# Reviewing a nanobody against a bacterial DUF6881 protein

The site on this bacterial DUF6881 domain-containing protein posed a mixed chemical problem. Aromatic and aliphatic side chains lay among loops rich in glutamate and aspartate, so a binder had to cover nonpolar surface while accommodating carboxylates that are costly to remove from water. Every structure and outcome described here was computed, and none was measured in an experiment.

Target sequence: MSQARSYLRVEWVHDFATEPVMLYSELDDEMWELRKVEVFRNGTAGCADQNGRTGDTKLSKEPLPSIEEIGADPQFKPVEIGADEFEKIWTQYAS

Starting nanobody: QVQLQESGGGLVQPGGSLRLSCAASGRTSSLGLMGWFRQAPGKGREFVASIIWAIGDTDYTDSVKGRFTISRDNAKNTMYLQMNNLKPEDTATYYCARAELSSRRLLRELVDHWGQGTQVTVSS

Computed backbone of the complex, before any changes:
Amino acid sequence: MSQARSYLRVEWVHDFATEPVMLYSELDDEMWELRKVEVFRNGTAGCADQNGRTGDTKLSKEPLPSIEEIGADPQFKPVEIGADEFEKIWTQYAS
Amino acid sequence: QVQLQESGGGLVQPGGSLRLSCAASGRTSSLGLMGWFRQAPGKGREFVASIIWAIGDTDYTDSVKGRFTISRDNAKNTMYLQMNNLKPEDTATYYCARAELSSRRLLRELVDHWGQGTQVTVSS
Repeated sequence: MSQARSYLRVEWVHDFATEPVMLYSELDDEMWELRKVEVFRNGTAGCADQNGRTGDTKLSKEPLPSIEEIGADPQFKPVEIGADEFEKIWTQYAS
Repeated sequence: QVQLQESGGGLVQPGGSLRLSCAASGRTSSLGLMGWFRQAPGKGREFVASIIWAIGDTDYTDSVKGRFTISRDNAKNTMYLQMNNLKPEDTATYYCARAELSSRRLLRELVDHWGQGTQVTVSS
């Protein structure tokens, strides 16, 4: 039985220059982050996977909460996305 | 209003472990940025670890990285600090703290709710 992957895009609504505005996650079937991209307001990004990271971006050390839990905080706007959207962002920033 | 209550402190030998808990009650629909500070006698409260409640993202002060793990249980509205490989320098009163989320760094001056503190003593 194959392990399902899911993908999440979370907008973080704020005015700060030093925090990401968009967070992308690849998740395993237990909601652990396998890859992550954080995109900042100036267009730069940090990336992480199990092999390494750029910038200050780190994989979560816990399973991510459900989309409903994340969205309960109005600063966050989570959306489930497809693998193709995640791979496009990953390829763009993780090289 | 949010009320915060710590527990789990105690006396432990160097190299030992403790797990602190912080139960949140009252208005808990958005806990924002939560974390732990500690205060040794004669010193100010210093940042230890934080977690963005909604997304689980964590941060740590350098002296505890690799030894302490912050976590939370959303169903119980409870934050935890697992402290492993404790050192005498970790001796302090540990405070649970909450702030509005304005950065992933939990700044002392932005904390709007504190717990009462729980004592951790690391002594041979």

Residues are numbered sequentially along each chain, without an antibody numbering scheme. In the starting model, the binder's CDR2 loop lay against target Phe76, CDR1 reached target Asp73, and CDR3 met target Trp12, Phe16, Glu19 and Glu38, among others. Each mutant was made from the incumbent, the best design up to that point, and compared with it. All mutations were in the binder.

## A54K, I55Y and R104H

Binder Ala54 rested on target Asp73 and Phe76, and its neighbour Ile55 shared that phenylalanine. In CDR3, Arg104 formed salt bridges with target Glu19 and Glu38, plus a backbone hydrogen bond to Glu19.

Predicted affinity fell sharply, and the mutant could not be placed reliably on the target. Losing the salt bridges was a plausible cause, although the three mutations could not be separated.

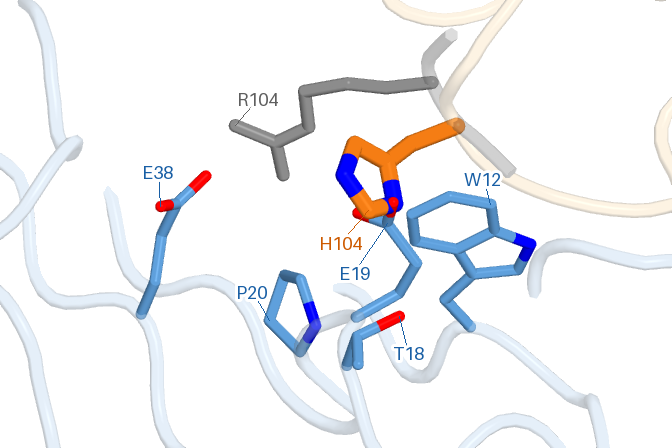
R104H, laid onto the earlier design's pose, with the old side chain gray, the new one orange, and target Trp12, Thr18, Glu19, Pro20 and Glu38 blue. Dashes in these pictures mark polar contacts in a single prediction; the text goes by what most predictions agree on, which may be fewer bonds.

## I55Y

The CDR2 residue Ile55, whose only partner was target Phe76, became tyrosine. Predicted affinity rose, making this mutant the incumbent.

The ring kept Phe76 and also reached target Val10, Leu23 and Ile70, while binder Arg72 left target Pro65. Fuller coverage of the hydrophobic patch probably helped in this background. The preceding collapse therefore seemed to involve A54K, R104H or the combination.

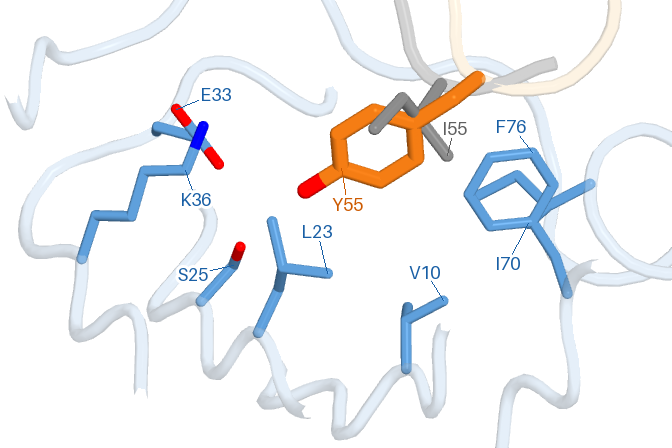
I55Y among target residues including Val10, Leu23, Ile70 and Phe76.

## G56V

Gly56 in CDR2 only grazed target Pro65. With valine there, predicted affinity held steady, and the incumbent stayed. The new side chain lay against target Glu62 and Pro65, but the added contact brought no evident benefit.

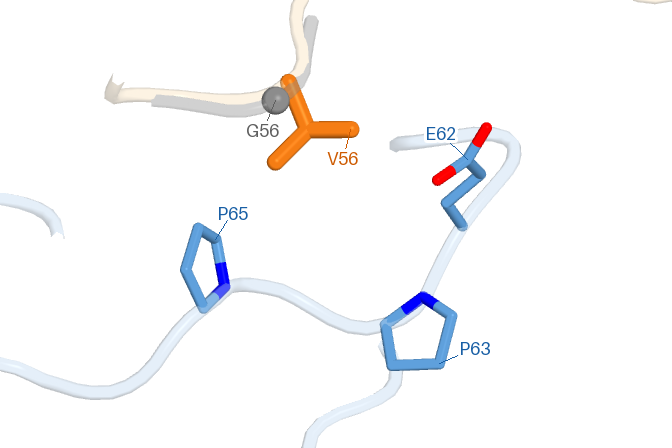
G56V beside target Glu62, Pro63 and Pro65.

## L33Y, G56V and S103T

Leu33 in CDR1 had no lasting target contact, Gly56 in CDR2 brushed target Pro65, and Ser103 in CDR3 rested on target Glu19. Replacing all three raised predicted affinity, and the mutations were carried forward with I55Y.

Binder Tyr33 lay against target Trp12 and Gln75 and hydrogen-bonded to both. Binder Val56 covered target Glu62, Leu64 and Pro65, and Thr103, a methyl group larger than serine, added target Phe16. Meanwhile, binder Leu101 lost its contact with Trp12 and its hydrogen bond to Gln75. Since G56V alone had been neutral, the gain probably required at least one of the other mutations.

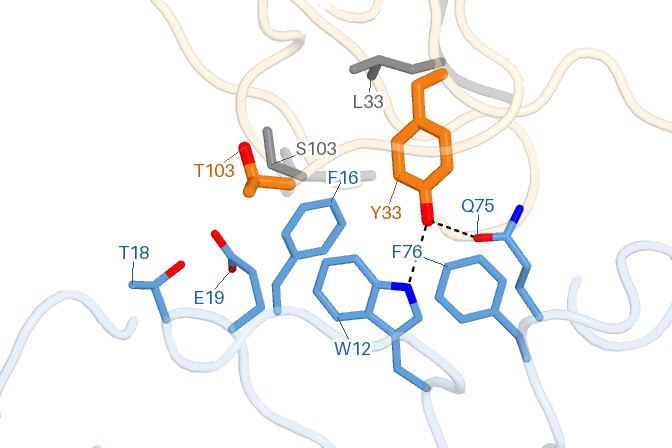
S103T and L33Y with target Trp12, Phe16, Thr18, Glu19, Gln75 and Phe76.

## Y55V, V56I and T103G

Binder Tyr55 covered the target's hydrophobic patch, Val56 met the target loop around Pro65, and Thr103 touched target Phe16 and Glu19.

A large fall in predicted affinity followed, leaving no trustworthy model of the complex. Shrinking two contacting side chains, while glycine loosened CDR3, may have removed too much support at once.

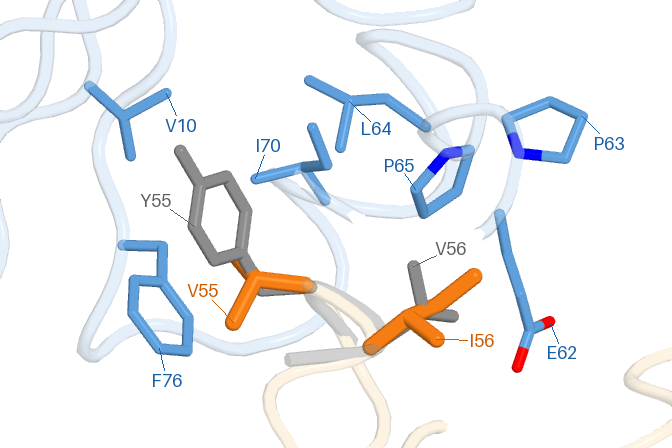
Y55V and V56I near target residues including Val10, Leu64, Pro65, Ile70 and Phe76.

## Y55I and R104P

Binder Tyr55 spanned target Val10, Leu23, Ile70 and Phe76. Binder Arg104 lay along target Glu19 and Pro20, pairing its charge with Glu19 and Glu38. With both replaced, predicted affinity fell.

Isoleucine kept only Phe76, and proline touched target Phe16 and Glu19 but could form no salt bridge. Binder Tyr33 also lost its hydrogen bonds to the target. The missing positive charge was a likely contributor, though it was not tested alone.

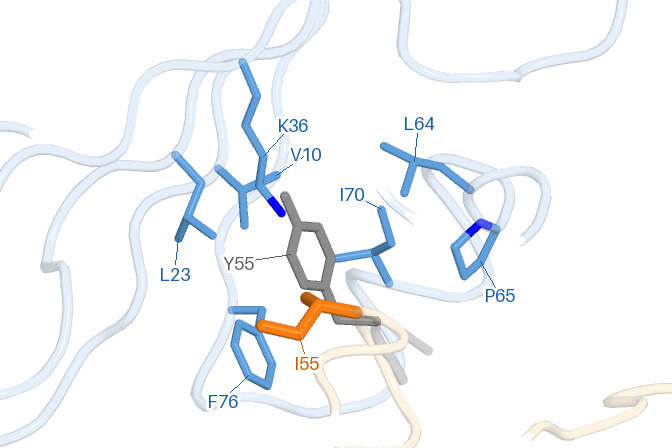
Y55I facing target residues including Val10, Leu23, Ile70 and Phe76.

## G32H and V56W

Gly32 in CDR1 made glancing contact with target Asp73, and binder Val56 sat against target Glu62, Leu64 and Pro65.

Predicted affinity fell steeply, and no dependable binding arrangement emerged. Either ring could have crowded the interface, and replacing glycine could also have altered the shape of CDR1.

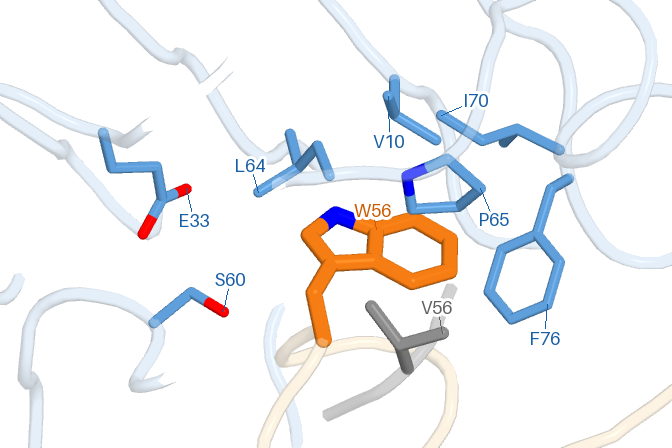
V56W with target residues including Ser60, Leu64, Pro65 and Ile70.

## R108L

Arg108 in CDR3 had no persistent partner on the target. Mutating it left predicted affinity essentially unchanged, and the leucine, which found no partner either, was not kept. Positive charge away from the contact surface apparently mattered little, even against an acidic target.

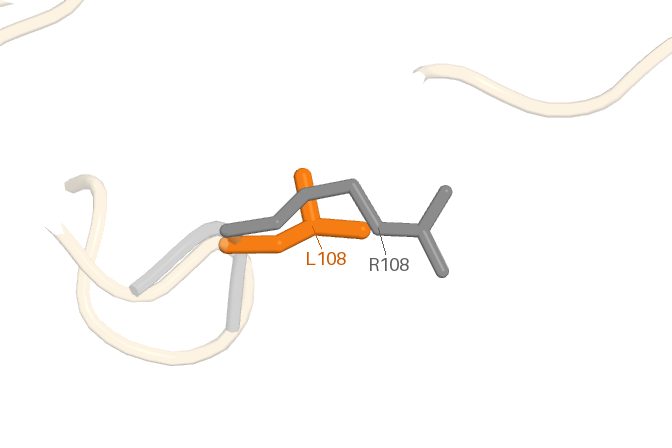
R108L, with no target residue near enough to be drawn.

## D59N, L101F and S102D

Asp59 in CDR2 skimmed target Lys58. In CDR3, Leu101 leaned on target Gln75, and Ser102 lightly touched target Trp12 and Phe16. Predicted affinity fell for this mutant.

Phenylalanine and aspartate kept their predecessors' contacts, while asparagine had no stable partner. These small differences did not explain the result, although an added carboxylate near an acidic surface may have been unfavourable.

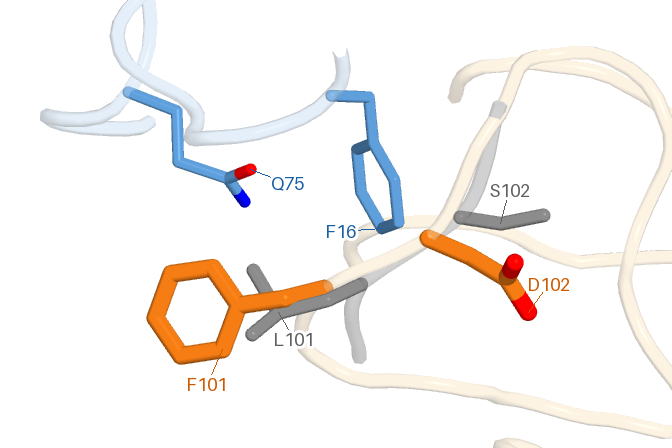
L101F and S102D beside target Phe16 and Gln75.

## D57N and D59N

Binder Asp57 sat close to the like charge of target Glu38, and binder Asp59 was just within reach of target Lys58. Neutralising both caused a severe fall in predicted affinity.

No reliable complex remained to show why. Removing an apparent repulsion might have been expected to help, but one or both aspartates may have supported the CDR2 conformation or the local charge balance.

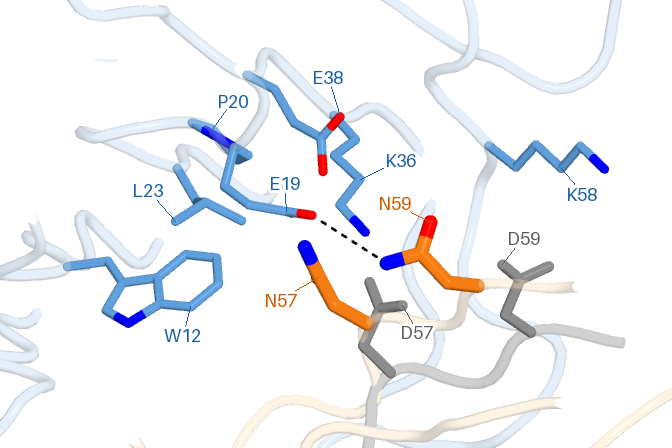
D57N and D59N with target residues including Glu19, Lys36, Glu38 and Lys58.

## T103W and R104Y

In CDR3, Thr103 contacted target Phe16 and Glu19, while Arg104 bridged target Glu19 and Glu38. Predicted affinity fell far below the incumbent's.

The mutant's position on the target was uncertain. Adjacent aromatic rings added bulk and removed the charge that complemented the glutamates, and either effect could have been responsible.

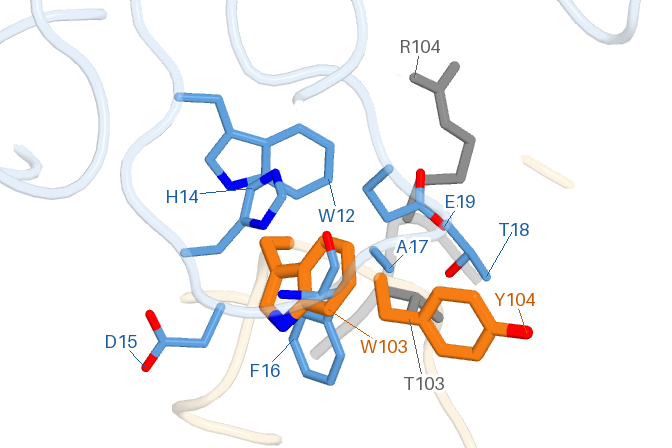
R104Y and T103W, laid onto the earlier design's pose, near target residues including Trp12, His14, Phe16 and Glu19.

## Y55I, V56H and E100N

Binder Tyr55 occupied the hydrophobic patch, Val56 rested on the target's Pro65 loop, and Glu100 in CDR3 made a backbone hydrogen bond to target Gln75. Predicted affinity stayed about level, so the incumbent remained.

Binder Ile55 retained target Ile70 and Phe76, while His56 touched Pro65 and hydrogen-bonded to the backbone of target Pro63, perhaps offsetting lost packing. Binder Asn100 preserved the bond to Gln75, as a main-chain interaction allows. Binder Arg104 lost its salt bridge to target Glu19 but kept the one to Glu38.

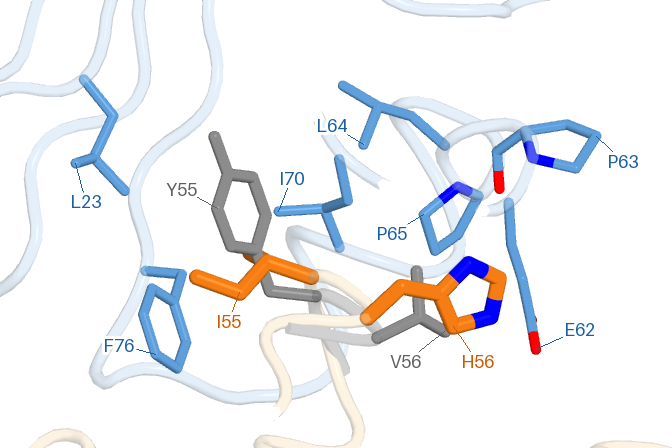
Y55I and V56H among target residues including Pro63, Pro65, Ile70 and Phe76.

## Y33N and L101K

Binder Tyr33 hydrogen-bonded to target Trp12 and Gln75, and binder Leu101 also touched that glutamine. There was no appreciable change in predicted affinity, and the mutant was set aside.

Asparagine made no lasting contact, and lysine scarcely reached Gln75. Binder Ser102, however, gained hydrogen bonds to Gln75, which suggested that another residue could take over part of the tyrosine's role. The salt bridge to target Glu19 again disappeared.

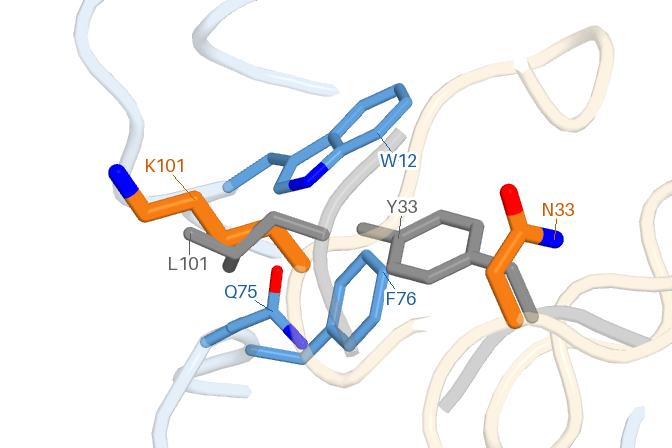
Y33N and L101K with target Trp12, Gln75 and Phe76.

## Y33N, A54H and Y55H

Binder Tyr33 engaged target Trp12 and Gln75, Ala54 sat against target Ile70 and Phe76, and Tyr55 covered the hydrophobic patch. Together, the mutations brought a fall in predicted affinity.

Binder Asn33 had no steady partner, and His54 touched target Asp73 and hydrogen-bonded to the backbone of target Glu69. Binder His55 kept target Val10, Leu23 and Ile70. Neither histidine retained Phe76, so poorer coverage of that ring was a reasonable explanation.

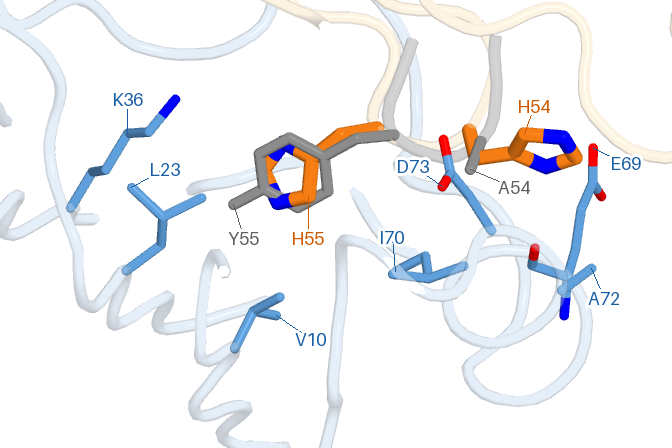
Y55H and A54H near target residues including Val10, Leu23, Glu69, Ile70 and Asp73.

## Y33N and Y55I

This mutant replaced both introduced tyrosines: Tyr33, bonded to target Trp12 and Gln75, and Tyr55, lying across target Val10, Leu23, Ile70 and Phe76. Predicted affinity rose, and it became the incumbent, with Val56 and Thr103 retained.

Binder Asn33 made no sustained contact, and Ile55 touched only Phe76. Elsewhere, new backbone hydrogen bonds joined binder Thr58 to target Lys58 and binder Ser102 to target Gln75. The smaller side chains may have let the loops settle differently, but neither mutation could be credited alone. The earlier advantage of Tyr55 seemed to depend on its surroundings.

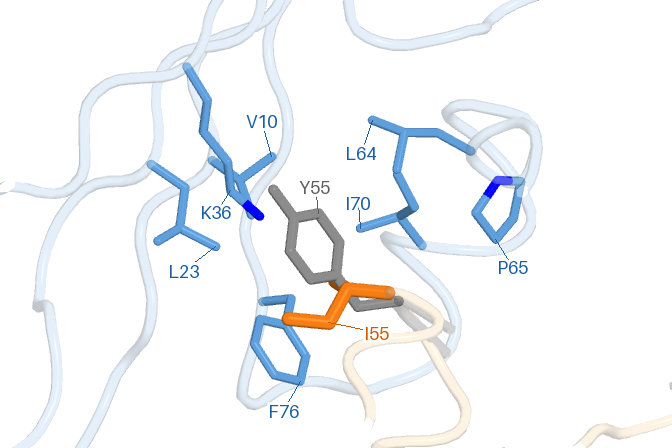
Y55I with target residues including Val10, Leu23, Pro65, Ile70 and Phe76.

## G32A, I52V and R104I

Binder Gly32 grazed target Asp73, and Ile52 in CDR2 contacted target Trp12 and Phe76. Binder Arg104 held a salt bridge to target Glu38 and a backbone hydrogen bond to target Glu19. Against the new incumbent, predicted affinity fell.

Alanine still only brushed Asp73, and the shorter valine lost Trp12. Binder Ile104 kept the backbone bond and lay against target Trp12 and Pro20, but gave up the salt bridge. The new nonpolar contacts apparently did not make up for these losses.

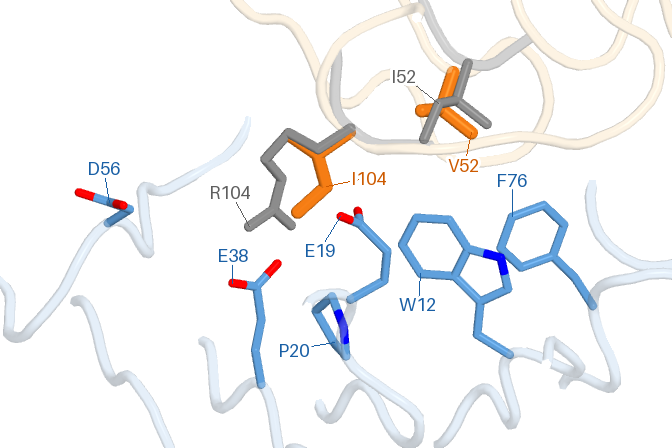
R104I and I52V among target residues including Trp12, Glu19, Pro20, Glu38 and Phe76.

## S30Q

Ser30 in CDR1 touched target Asp73 and hydrogen-bonded to it. Predicted affinity hardly moved with glutamine, and the incumbent stood. The longer side chain preserved both interactions and reached target Pro74, suggesting that either hydrogen-bond donor could serve here.

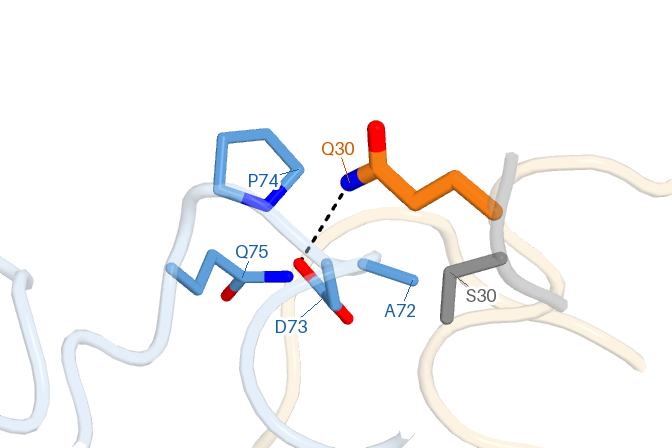
S30Q beside target Ala72, Asp73, Pro74 and Gln75.

## The resulting design: L33N, G56V and S103T

The best design overall was the mutant produced by Y33N and Y55I. Position 55 had returned to its original isoleucine, leaving L33N, G56V and S103T as the net mutations. Predicted affinity had risen far above that of the start, and the interface was modelled with confidence.

Final nanobody: QVQLQESGGGLVQPGGSLRLSCAASGRTSSLGNMGWFRQAPGKGREFVASIIWAIVDTDYTDSVKGRFTISRDNAKNTMYLQMNNLKPEDTATYYCARAELSTRRLLRELVDHWGQGTQVTVSS

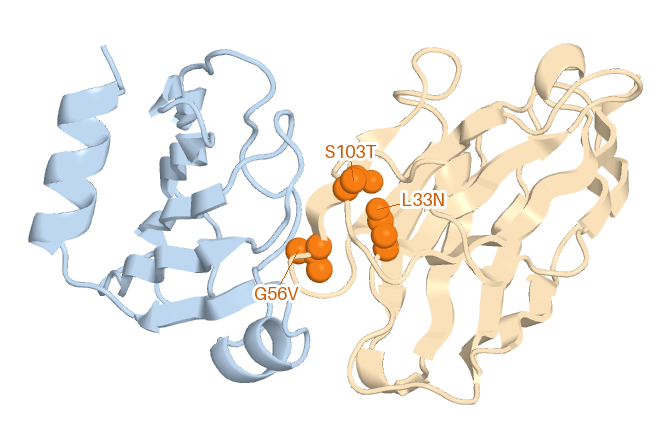
The whole final complex, with the target pale blue, the binder pale orange, and side chains that differ from the start as orange spheres.

## What this target wanted from a binder

The predictions favoured nonpolar CDR2 side chains around target Phe76, supplied by Ile52, Ala54 and Ile55, with Ile52 also meeting target Trp12. Binder position 55 accepted isoleucine or tyrosine depending on its background. Valine at 56 suited the target's Pro65 loop, and threonine at 103 suited target Phe16 and Glu19, although neither was shown to help alone.

On the acidic side, the predictions favoured binder Arg104 paired with target Glu38, while its salt bridge to Glu19 appeared dispensable. Every mutant lacking this arginine had lower predicted affinity, though each carried other mutations. A hydrogen-bond donor at binder position 30 met target Asp73, and framework Asn74 bonded to target Glu69. Backbone hydrogen bonds tied binder Thr58 to target Lys58, and binder Glu100 and Ser102 to target Gln75. Binder position 33 needed no direct contact.

The predictions disfavoured combinations that enlarged binder Gly32 or Ala54, put tryptophan at 56 or 103, trimmed 55 and 103 together, or neutralised the CDR2 aspartates. They favoured compact hydrophobic packing, a paired arginine and backbone hydrogen bonds more consistently than added side-chain contact.